# Side-chain swaps in a nanobody against a Bacteroidota DNA repair protein

The target was a DNA repair protein from Bacteroidota; the sequence used may be a single domain of it. The binder was a nanobody of 121 residues. Everything reported here, structures and outcomes alike, was computed; no assay was run.

Target sequence: MDTQSKNIVSNKVAEIVLCYRPKVKLSQVPKITSSKEAYDVLLENWDKSKLQFVEQFKVMLLNRSNRVLGVVDVSTGGTSGTVADPKIIFAAAVKSNSSGMILVHNHPSGNRFPSNADNNLTERMVKLGKLMELPVLDHIIVTSESYYSYADEGGL

Starting nanobody sequence: EVQLVESGGGLVQAGGSLRLSCAASGRTFSVDDMGWFRQAPGKERTFVARINVKTGREYYADSVKGRFTISRDNAKNTVYLQMNSLKPEDTAIYYCAAKEIDLEEPVKDYWGQGTQVTVSS

Backbone model:
């Protein structure tokens, strides 16, 4: 109909709505107060076909009572310590009304110990978590048979 | 900048209880977390429990969960570890630790001198 006589930018803008819609009652979700409990939840919910195949970075989001609000897939595949984008992590944390988080990634090789890149990412996220009032409670490296917890090892 | 002093260690029979204290002094406003680690003879130091001193959030090693309770008294800048149902395996030097997260400087860890806990069978 009429498109050539109008070169006017619309004044309409997107409406942004913040909401969180859990599928189960909070009393029915796991409560995490130790690294072992976190590992068990992560392993049960991890795609086993990828655990020994590709590095994945995730974040487990918690409320103030240490109930798991969700696990967010942040990135898949990667050869650098810059794979975990803080913008994605904090967007998910804010949208779920989290009060704390556990950083998570797997080492497909089965070597559960952190690299220097893992250490640098952890310190950066700890500082960002302090600023956002969304503390990093732990960073867990998952393998098919074991895990490493920064909190358990005094690194956090 | 931050000094940590443990107290409350000693000898106790299996099944007994002890309460450890860790008093922080110096630049205590900058401390974000306090907690406890332990080291048995000839073993690596292992995590026991920690508490975020600003929010009260608690975190425990699996081996002590349900038996040990960490708590804080912010007025005294002191963190406590209530150890119940003690086992000979809990015998170790218990170290208090604190973490300072400064946005402009590297994260700093502080450690106390340790207090001996011995659990006899």

Residues were numbered sequentially along each chain, not by an antibody scheme. In the starting model, the binder's CDR3 lay along a target helix: I101 packed on V126, K127 and K130, and L103 on K127 and L131. From CDR1, D32 formed a salt bridge with the target's K130. CDR2 faced the target's loops, where R50 hydrogen-bonded to the backbone of L137, R57 reached N63, N66 and S99, and Y59 packed among T33, S34, D138 and A151. Framework residue K65 formed a salt bridge with the target's E37.

Each design below was compared with the best design so far, called the reference. The starting nanobody was the first reference.

## 1. R57K

The binder was changed by R57K, in CDR2. R57 hydrogen-bonded to N66, S99 and the backbone of N63 on the target, and packed on R64 and L137. What followed for predicted binding was a large impairment, and the reference stayed as it was. The model gave no reliable placement, so the lysine's contacts are unknown. Lysine keeps the positive charge but has fewer hydrogen-bonding groups, and probably could not replace the whole set.

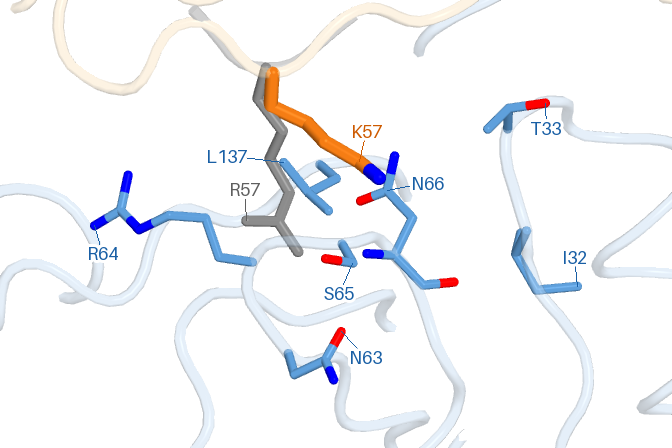
R57K, with the old side chain in gray, the new one in orange and target residues including N63, R64, N66 and L137 in blue, laid onto the earlier design's pose. Throughout, dashed lines are the polar contacts of just the one model drawn; the description keeps to bonds found in a majority of the models.

## 2. R50D and R57G

Two CDR2 swaps were made together. R50 hydrogen-bonded to the backbone of the target's L137, while R57 held the contacts described above. The interface with the target after R50D and R57G was predicted to be far less stable, and the reference was kept. No trustworthy pose emerged. Both arginine side chains were lost, one to an opposite charge and one to no side chain at all, which may explain the drop; the two effects cannot be separated.

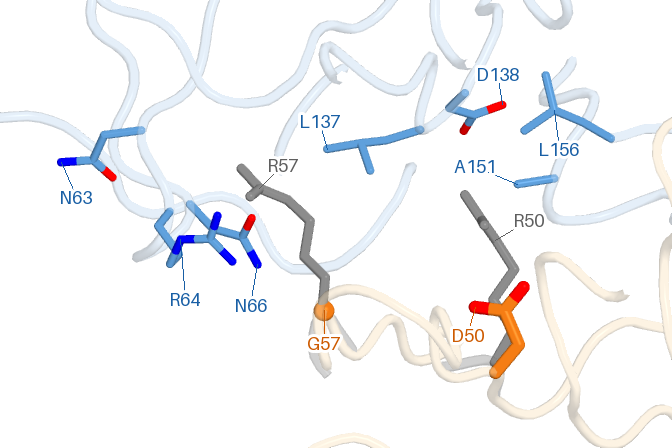
R50D and R57G laid onto the earlier design's pose, near the target's N63, R64, N66, L137 and L156.

## 3. D32Q

In CDR1, D32 packed on the target's K130 and formed a salt bridge with it. The D32Q variant probably bound much less strongly, by prediction, and was not carried forward. Its binding pose could not be settled. Glutamine is polar but uncharged, so the likely cost was the salt bridge.

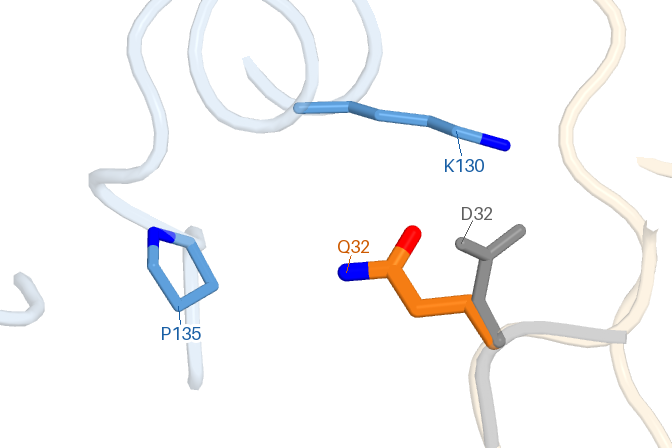
D32Q laid onto the earlier design's pose, near the target's K130 and P135.

## 4. L103F

L103, in CDR3, packed on K127 and L131 of the target helix. Introducing L103F was predicted to lower binding to the target by a wide margin, so the reference did not change. The model was not confident where the phenylalanine would sit. Since the swap kept the hydrophobic character, the larger, flat ring may simply have fitted this spot less well than leucine.

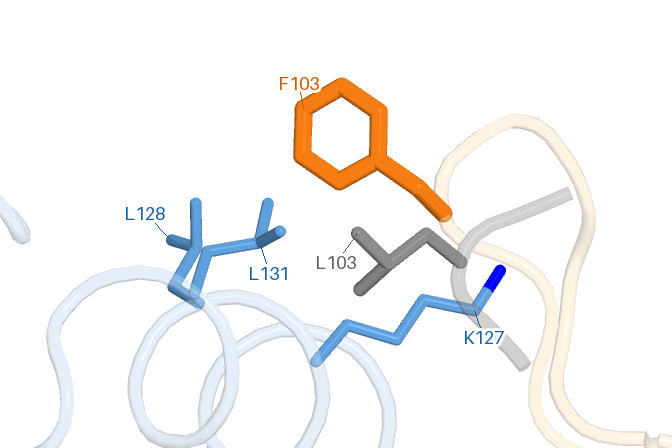
L103F, near the target's K127, L128 and L131.

## 5. D32Y

This swap placed an aromatic residue at the CDR1 position where D32 paired with the target's K130. In the D32Y variant, predicted recognition of the target was much poorer, and the reference stood. No dependable contacts could be read from the model. Tyrosine can pack on a lysine but carries no negative charge to pair with it, which probably mattered here.

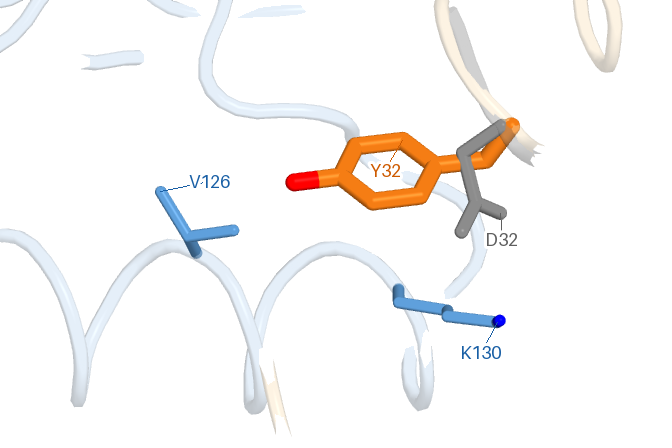
D32Y laid onto the earlier design's pose, near the target's V126 and K130.

## 6. L103P and E105W

The binder was changed by L103P and E105W, both in CDR3. L103 packed on the target's K127 and L131, and the backbone of E105 hydrogen-bonded to K127. What followed for predicted binding was a plain impairment, and the reference was retained. The model left the new interface undefined. Proline restricts the backbone and may have disturbed the loop, but the pair does not show which swap did the harm.

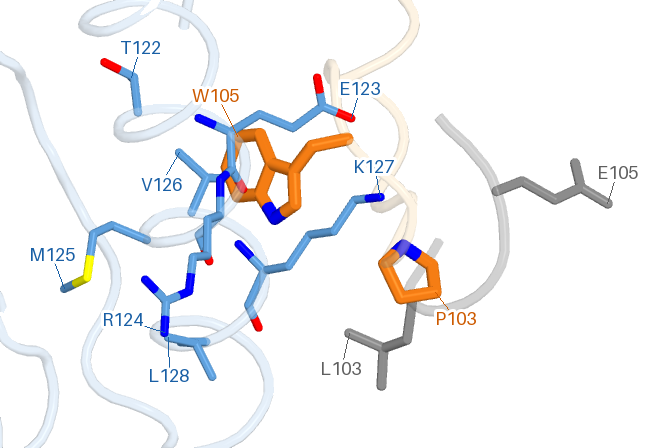
L103P and E105W laid onto the earlier design's pose, near target residues E123 to L128.

## 7. D102W

D102 lies between I101 and L103 in CDR3, and made only slight contact with the target's K127. The interface with the target after D102W was predicted to be far less stable, and the design was set aside. No firm pose was obtained. So little contact was at stake that the old interface does not explain the size of the loss; the bulk of tryptophan is one possible cause.

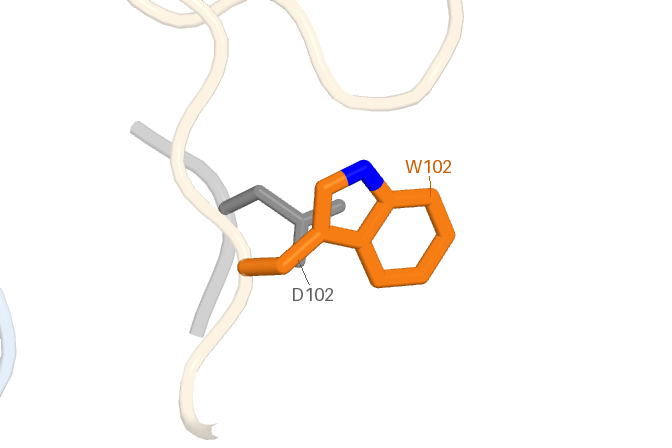
D102W in CDR3, with no target residue close enough to be drawn.

## 8. D109R

D109, near the end of CDR3, sat at the edge of the interface, with marginal contact to the target's G154. The D109R variant probably bound more strongly, by prediction, and became the new reference. The arginine side chain hydrogen-bonded to the backbone of G154, and the binder's K54 no longer sat close to the like-charged K130. The longer side chain probably helped by reaching a partner that aspartate had not engaged.

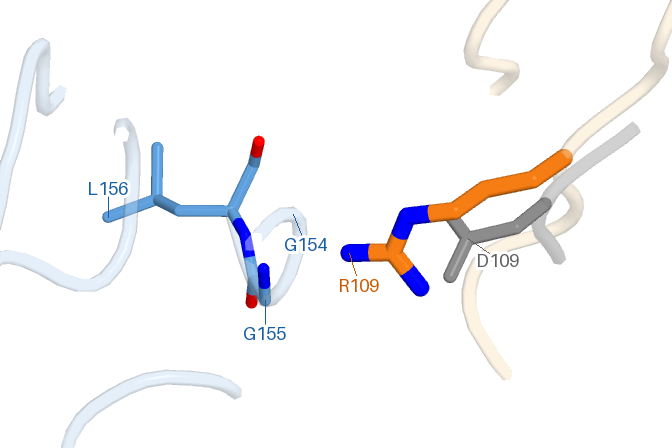
D109R, near the target's G154, G155 and L156.

## 9. E58T and R109E

Two swaps were combined. E58, in CDR2, lightly touched the target's T33 and N66; R109, in CDR3, hydrogen-bonded to the backbone of G154. Introducing E58T and R109E was predicted to lower binding to the target sharply, so R109 and E58 both stayed in the reference. T58 kept a light contact with N66, while E109 only grazed G154. K54 was once more near K130, although K99 gained a hydrogen bond to the backbone of L156. Losing the arginine's hydrogen bond may have contributed, but the pair leaves the cause open.

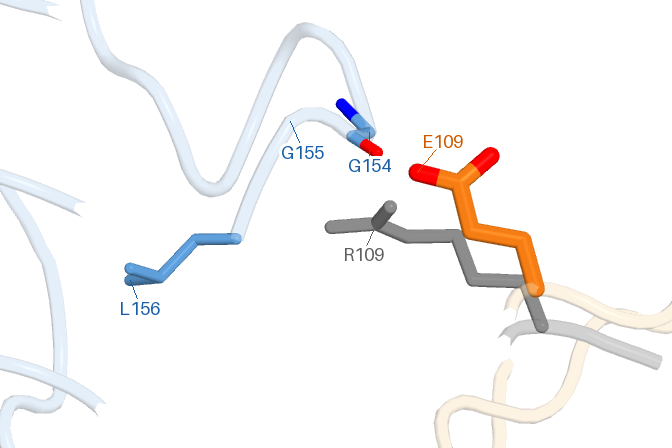
The R109E swap from this design, near the target's G154, G155 and L156.

## 10. R50Y

R50, in CDR2, hydrogen-bonded through its side chain to the backbone of the target's L137. In the R50Y variant, predicted recognition of the target was much poorer, and the reference was unchanged. The tyrosine could not be placed with confidence. It lacks arginine's charge and long, flexible chain, either of which may be needed here.

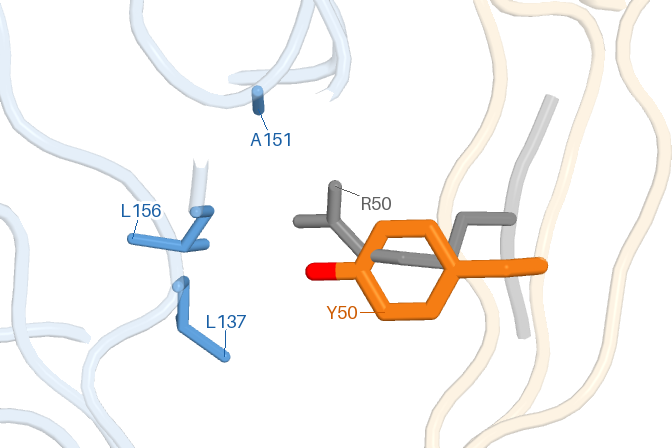
R50Y, near the target's L137, A151 and L156.

## 11. R50N and Y59V

The binder was changed by R50N and Y59V, both in CDR2. R50 bonded to the backbone of L137. Y59 packed on the target's T33, S34, D138 and A151, with hydrogen bonds to D138 and the backbone of S35. What followed for predicted binding was a large impairment, and neither swap was kept. The new contacts remained unresolved. Valine has neither tyrosine's ring nor its hydroxyl, and asparagine is short and uncharged, so both swaps plausibly cost contacts, in unknown shares.

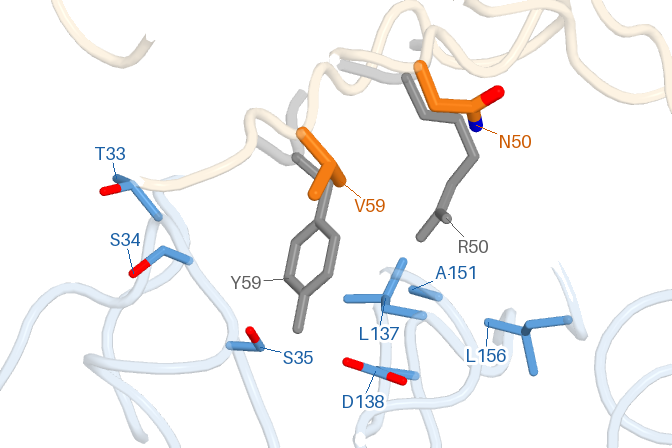
R50N and Y59V, near the target's T33, S34, S35, L137, D138, A151 and L156.

## 12. I101F

I101, in CDR3, packed on the target's V126, K127 and K130, while its backbone hydrogen-bonded to K130. The interface with the target after I101F was predicted to be far less stable, and isoleucine stayed in the reference. No clear pose was found for the variant. Both residues are hydrophobic, so the likelier problem was the size or shape of the aromatic ring.

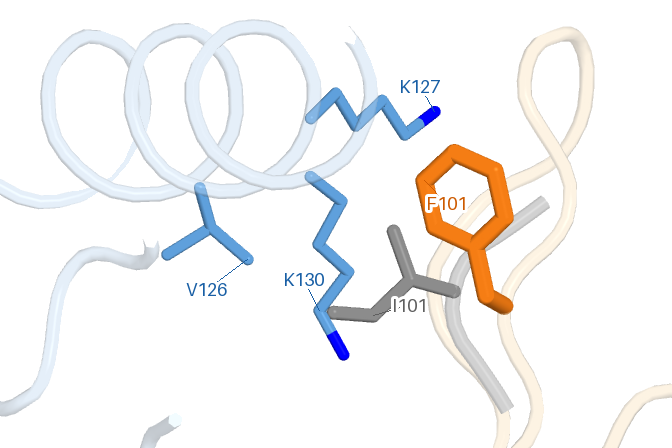
I101F, near the target's V126, K127 and K130.

## 13. V107W

V107, late in CDR3, made slight contact with E123 and K127 of the target. The V107W variant probably bound much less strongly, by prediction, and the reference held. Its position against the target was uncertain. The modest contacts of valine do not account for so large a loss, though tryptophan's much greater size may have been hard to accommodate.

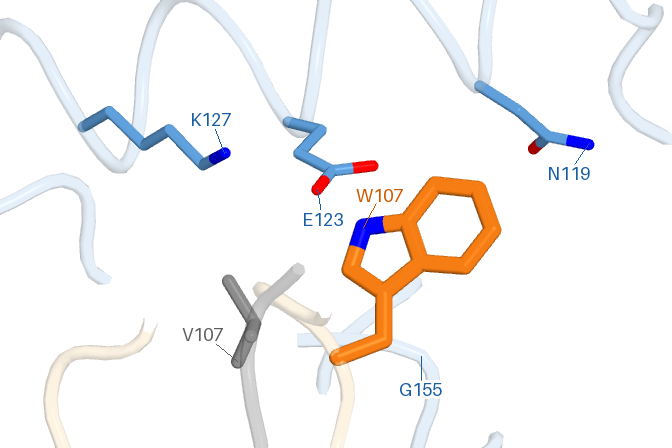
V107W laid onto the earlier design's pose, near the target's N119, E123, K127 and G155.

## 14. D32R

This swap reversed the charge at CDR1 position 32, where D32 packed on and formed a salt bridge with the target's K130. Introducing D32R was predicted to lower binding to the target greatly, and aspartate was retained. The model offered no settled pose. Arginine would bring a positive charge toward a lysine, so repulsion in place of attraction is the probable reason.

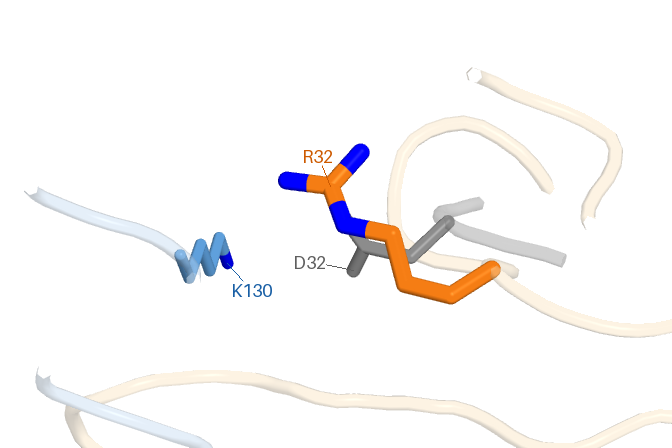
D32R, near the target's K130.

## 15. N52Y and E58T

Two CDR2 swaps were made together. N52 lightly touched the target's P135, and E58 had minor contact with T33 and N66. In the N52Y and E58T variant, predicted recognition of the target was better, and both swaps entered the reference. Y52 packed on P135 and L137, while T58 kept only a light touch on N66. Elsewhere, R50 exchanged its bond to the backbone of L137 for one to the backbone of L156, and D62 gained a hydrogen bond to S34; R57 lost its packing on N66, and K65 its hydrogen bond to T33. Tyrosine's added packing is a plausible source of the gain, but E58T was not isolated.

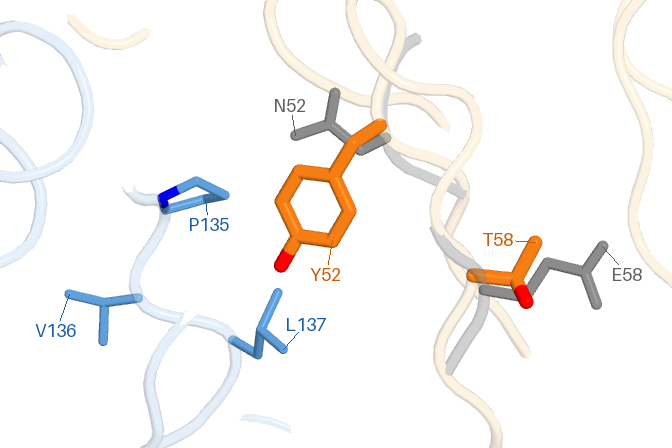
N52Y and E58T, near the target's P135, V136 and L137.

## 16. Y52W

Y52, in CDR2, packed on the target's P135 and L137. The binder was changed by Y52W alone. What followed for predicted binding was a further enhancement, and the tryptophan was carried forward. W52 packed on the same two residues, and the backbone of T58 gained a hydrogen bond to N66, though R109 lost its bond to the backbone of L156. The larger aromatic surface probably suited this proline and leucine.

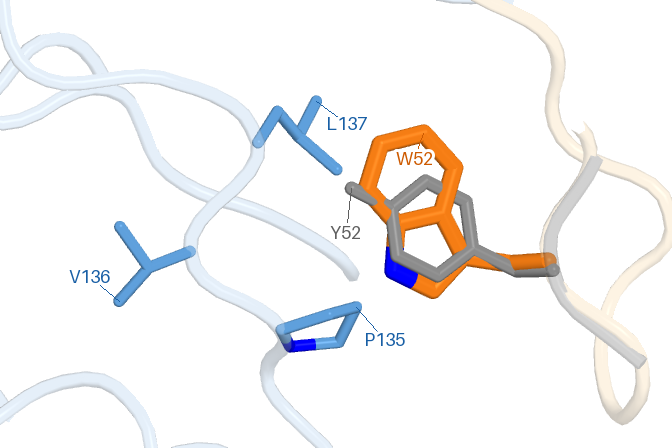
Y52W, near the target's P135, V136 and L137.

## 17. R57M

In this reference, R57 of CDR2 hydrogen-bonded to N66, S99 and the backbone of N63 and S99, and packed on the target's L137. The interface with the target after R57M was predicted to be more stable, and methionine replaced arginine in the reference. M57 packed on L62, R64, N66, S99, G100 and L137. T55 now packed on P135, and Y59 on L137, while F37 lost its packing on G154 and D62 its hydrogen bond to S34. A long, uncharged side chain probably gained more from packing here than it lost in hydrogen bonds.

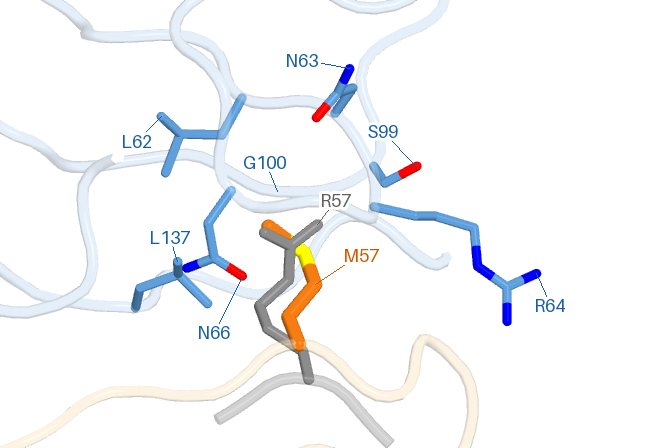
R57M, near the target's L62, N63, R64, N66, S99, G100 and L137.

## The best design

The last reference was the best design overall. It carried N52W, R57M, E58T and D109R, and was predicted to bind far better than the starting nanobody, with a confidently modelled interface.

Final nanobody sequence: EVQLVESGGGLVQAGGSLRLSCAASGRTFSVDDMGWFRQAPGKERTFVARIWVKTGMTYYADSVKGRFTISRDNAKNTVYLQMNSLKPEDTAIYYCAAKEIDLEEPVKRYWGQGTQVTVSS

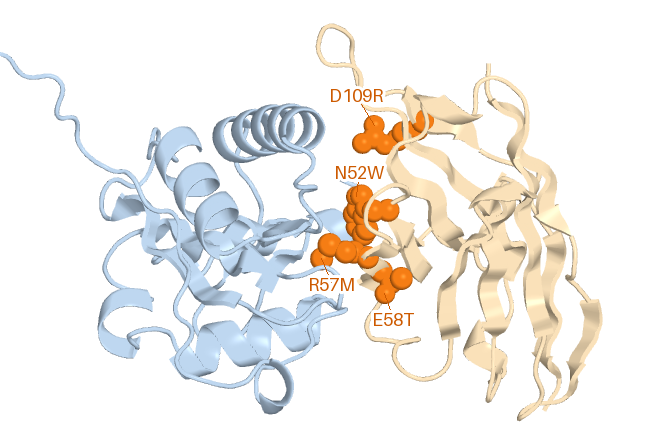
The whole final complex, with the target in pale blue, the binder in pale orange and the side chains that differ from the start as orange spheres.

## What this target wants from a binder

The predictions favored a negative charge at binder position 32, facing the target's K130. Glutamine, tyrosine and arginine all lost heavily there; glutamate was not tried. At position 50 they favored arginine, which hydrogen-bonded to the target's backbone. Tyrosine alone failed, as did aspartate and asparagine in paired swaps.

Along the target helix, they favored isoleucine at 101 and leucine at 103. Phenylalanine was costly at either position, so hydrophobicity alone was not enough. Tryptophan at 102 or 107 is also best avoided.

Position 52 favored a large aromatic over the target's P135 and L137. Tryptophan beat tyrosine in a clean comparison, whereas tyrosine's advantage over asparagine came alongside E58T. Position 57 favored long, uncharged methionine over arginine, though only after position 52 had changed. Lysine did badly there in the starting design, and glycine failed in a paired swap.

Tyrosine at 59 appears valuable for its many contacts, but was tested only together with R50N. Threonine at 58 appeared in one losing pair and one winning pair, so its own effect is unclear. Arginine at 109 was favored over aspartate, yet it had no notable contact in the final model, so its role there is uncertain. The final model also paired the binder's K54 with the target's E133 and K65 with E37; neither lysine was varied, but keeping both seems prudent.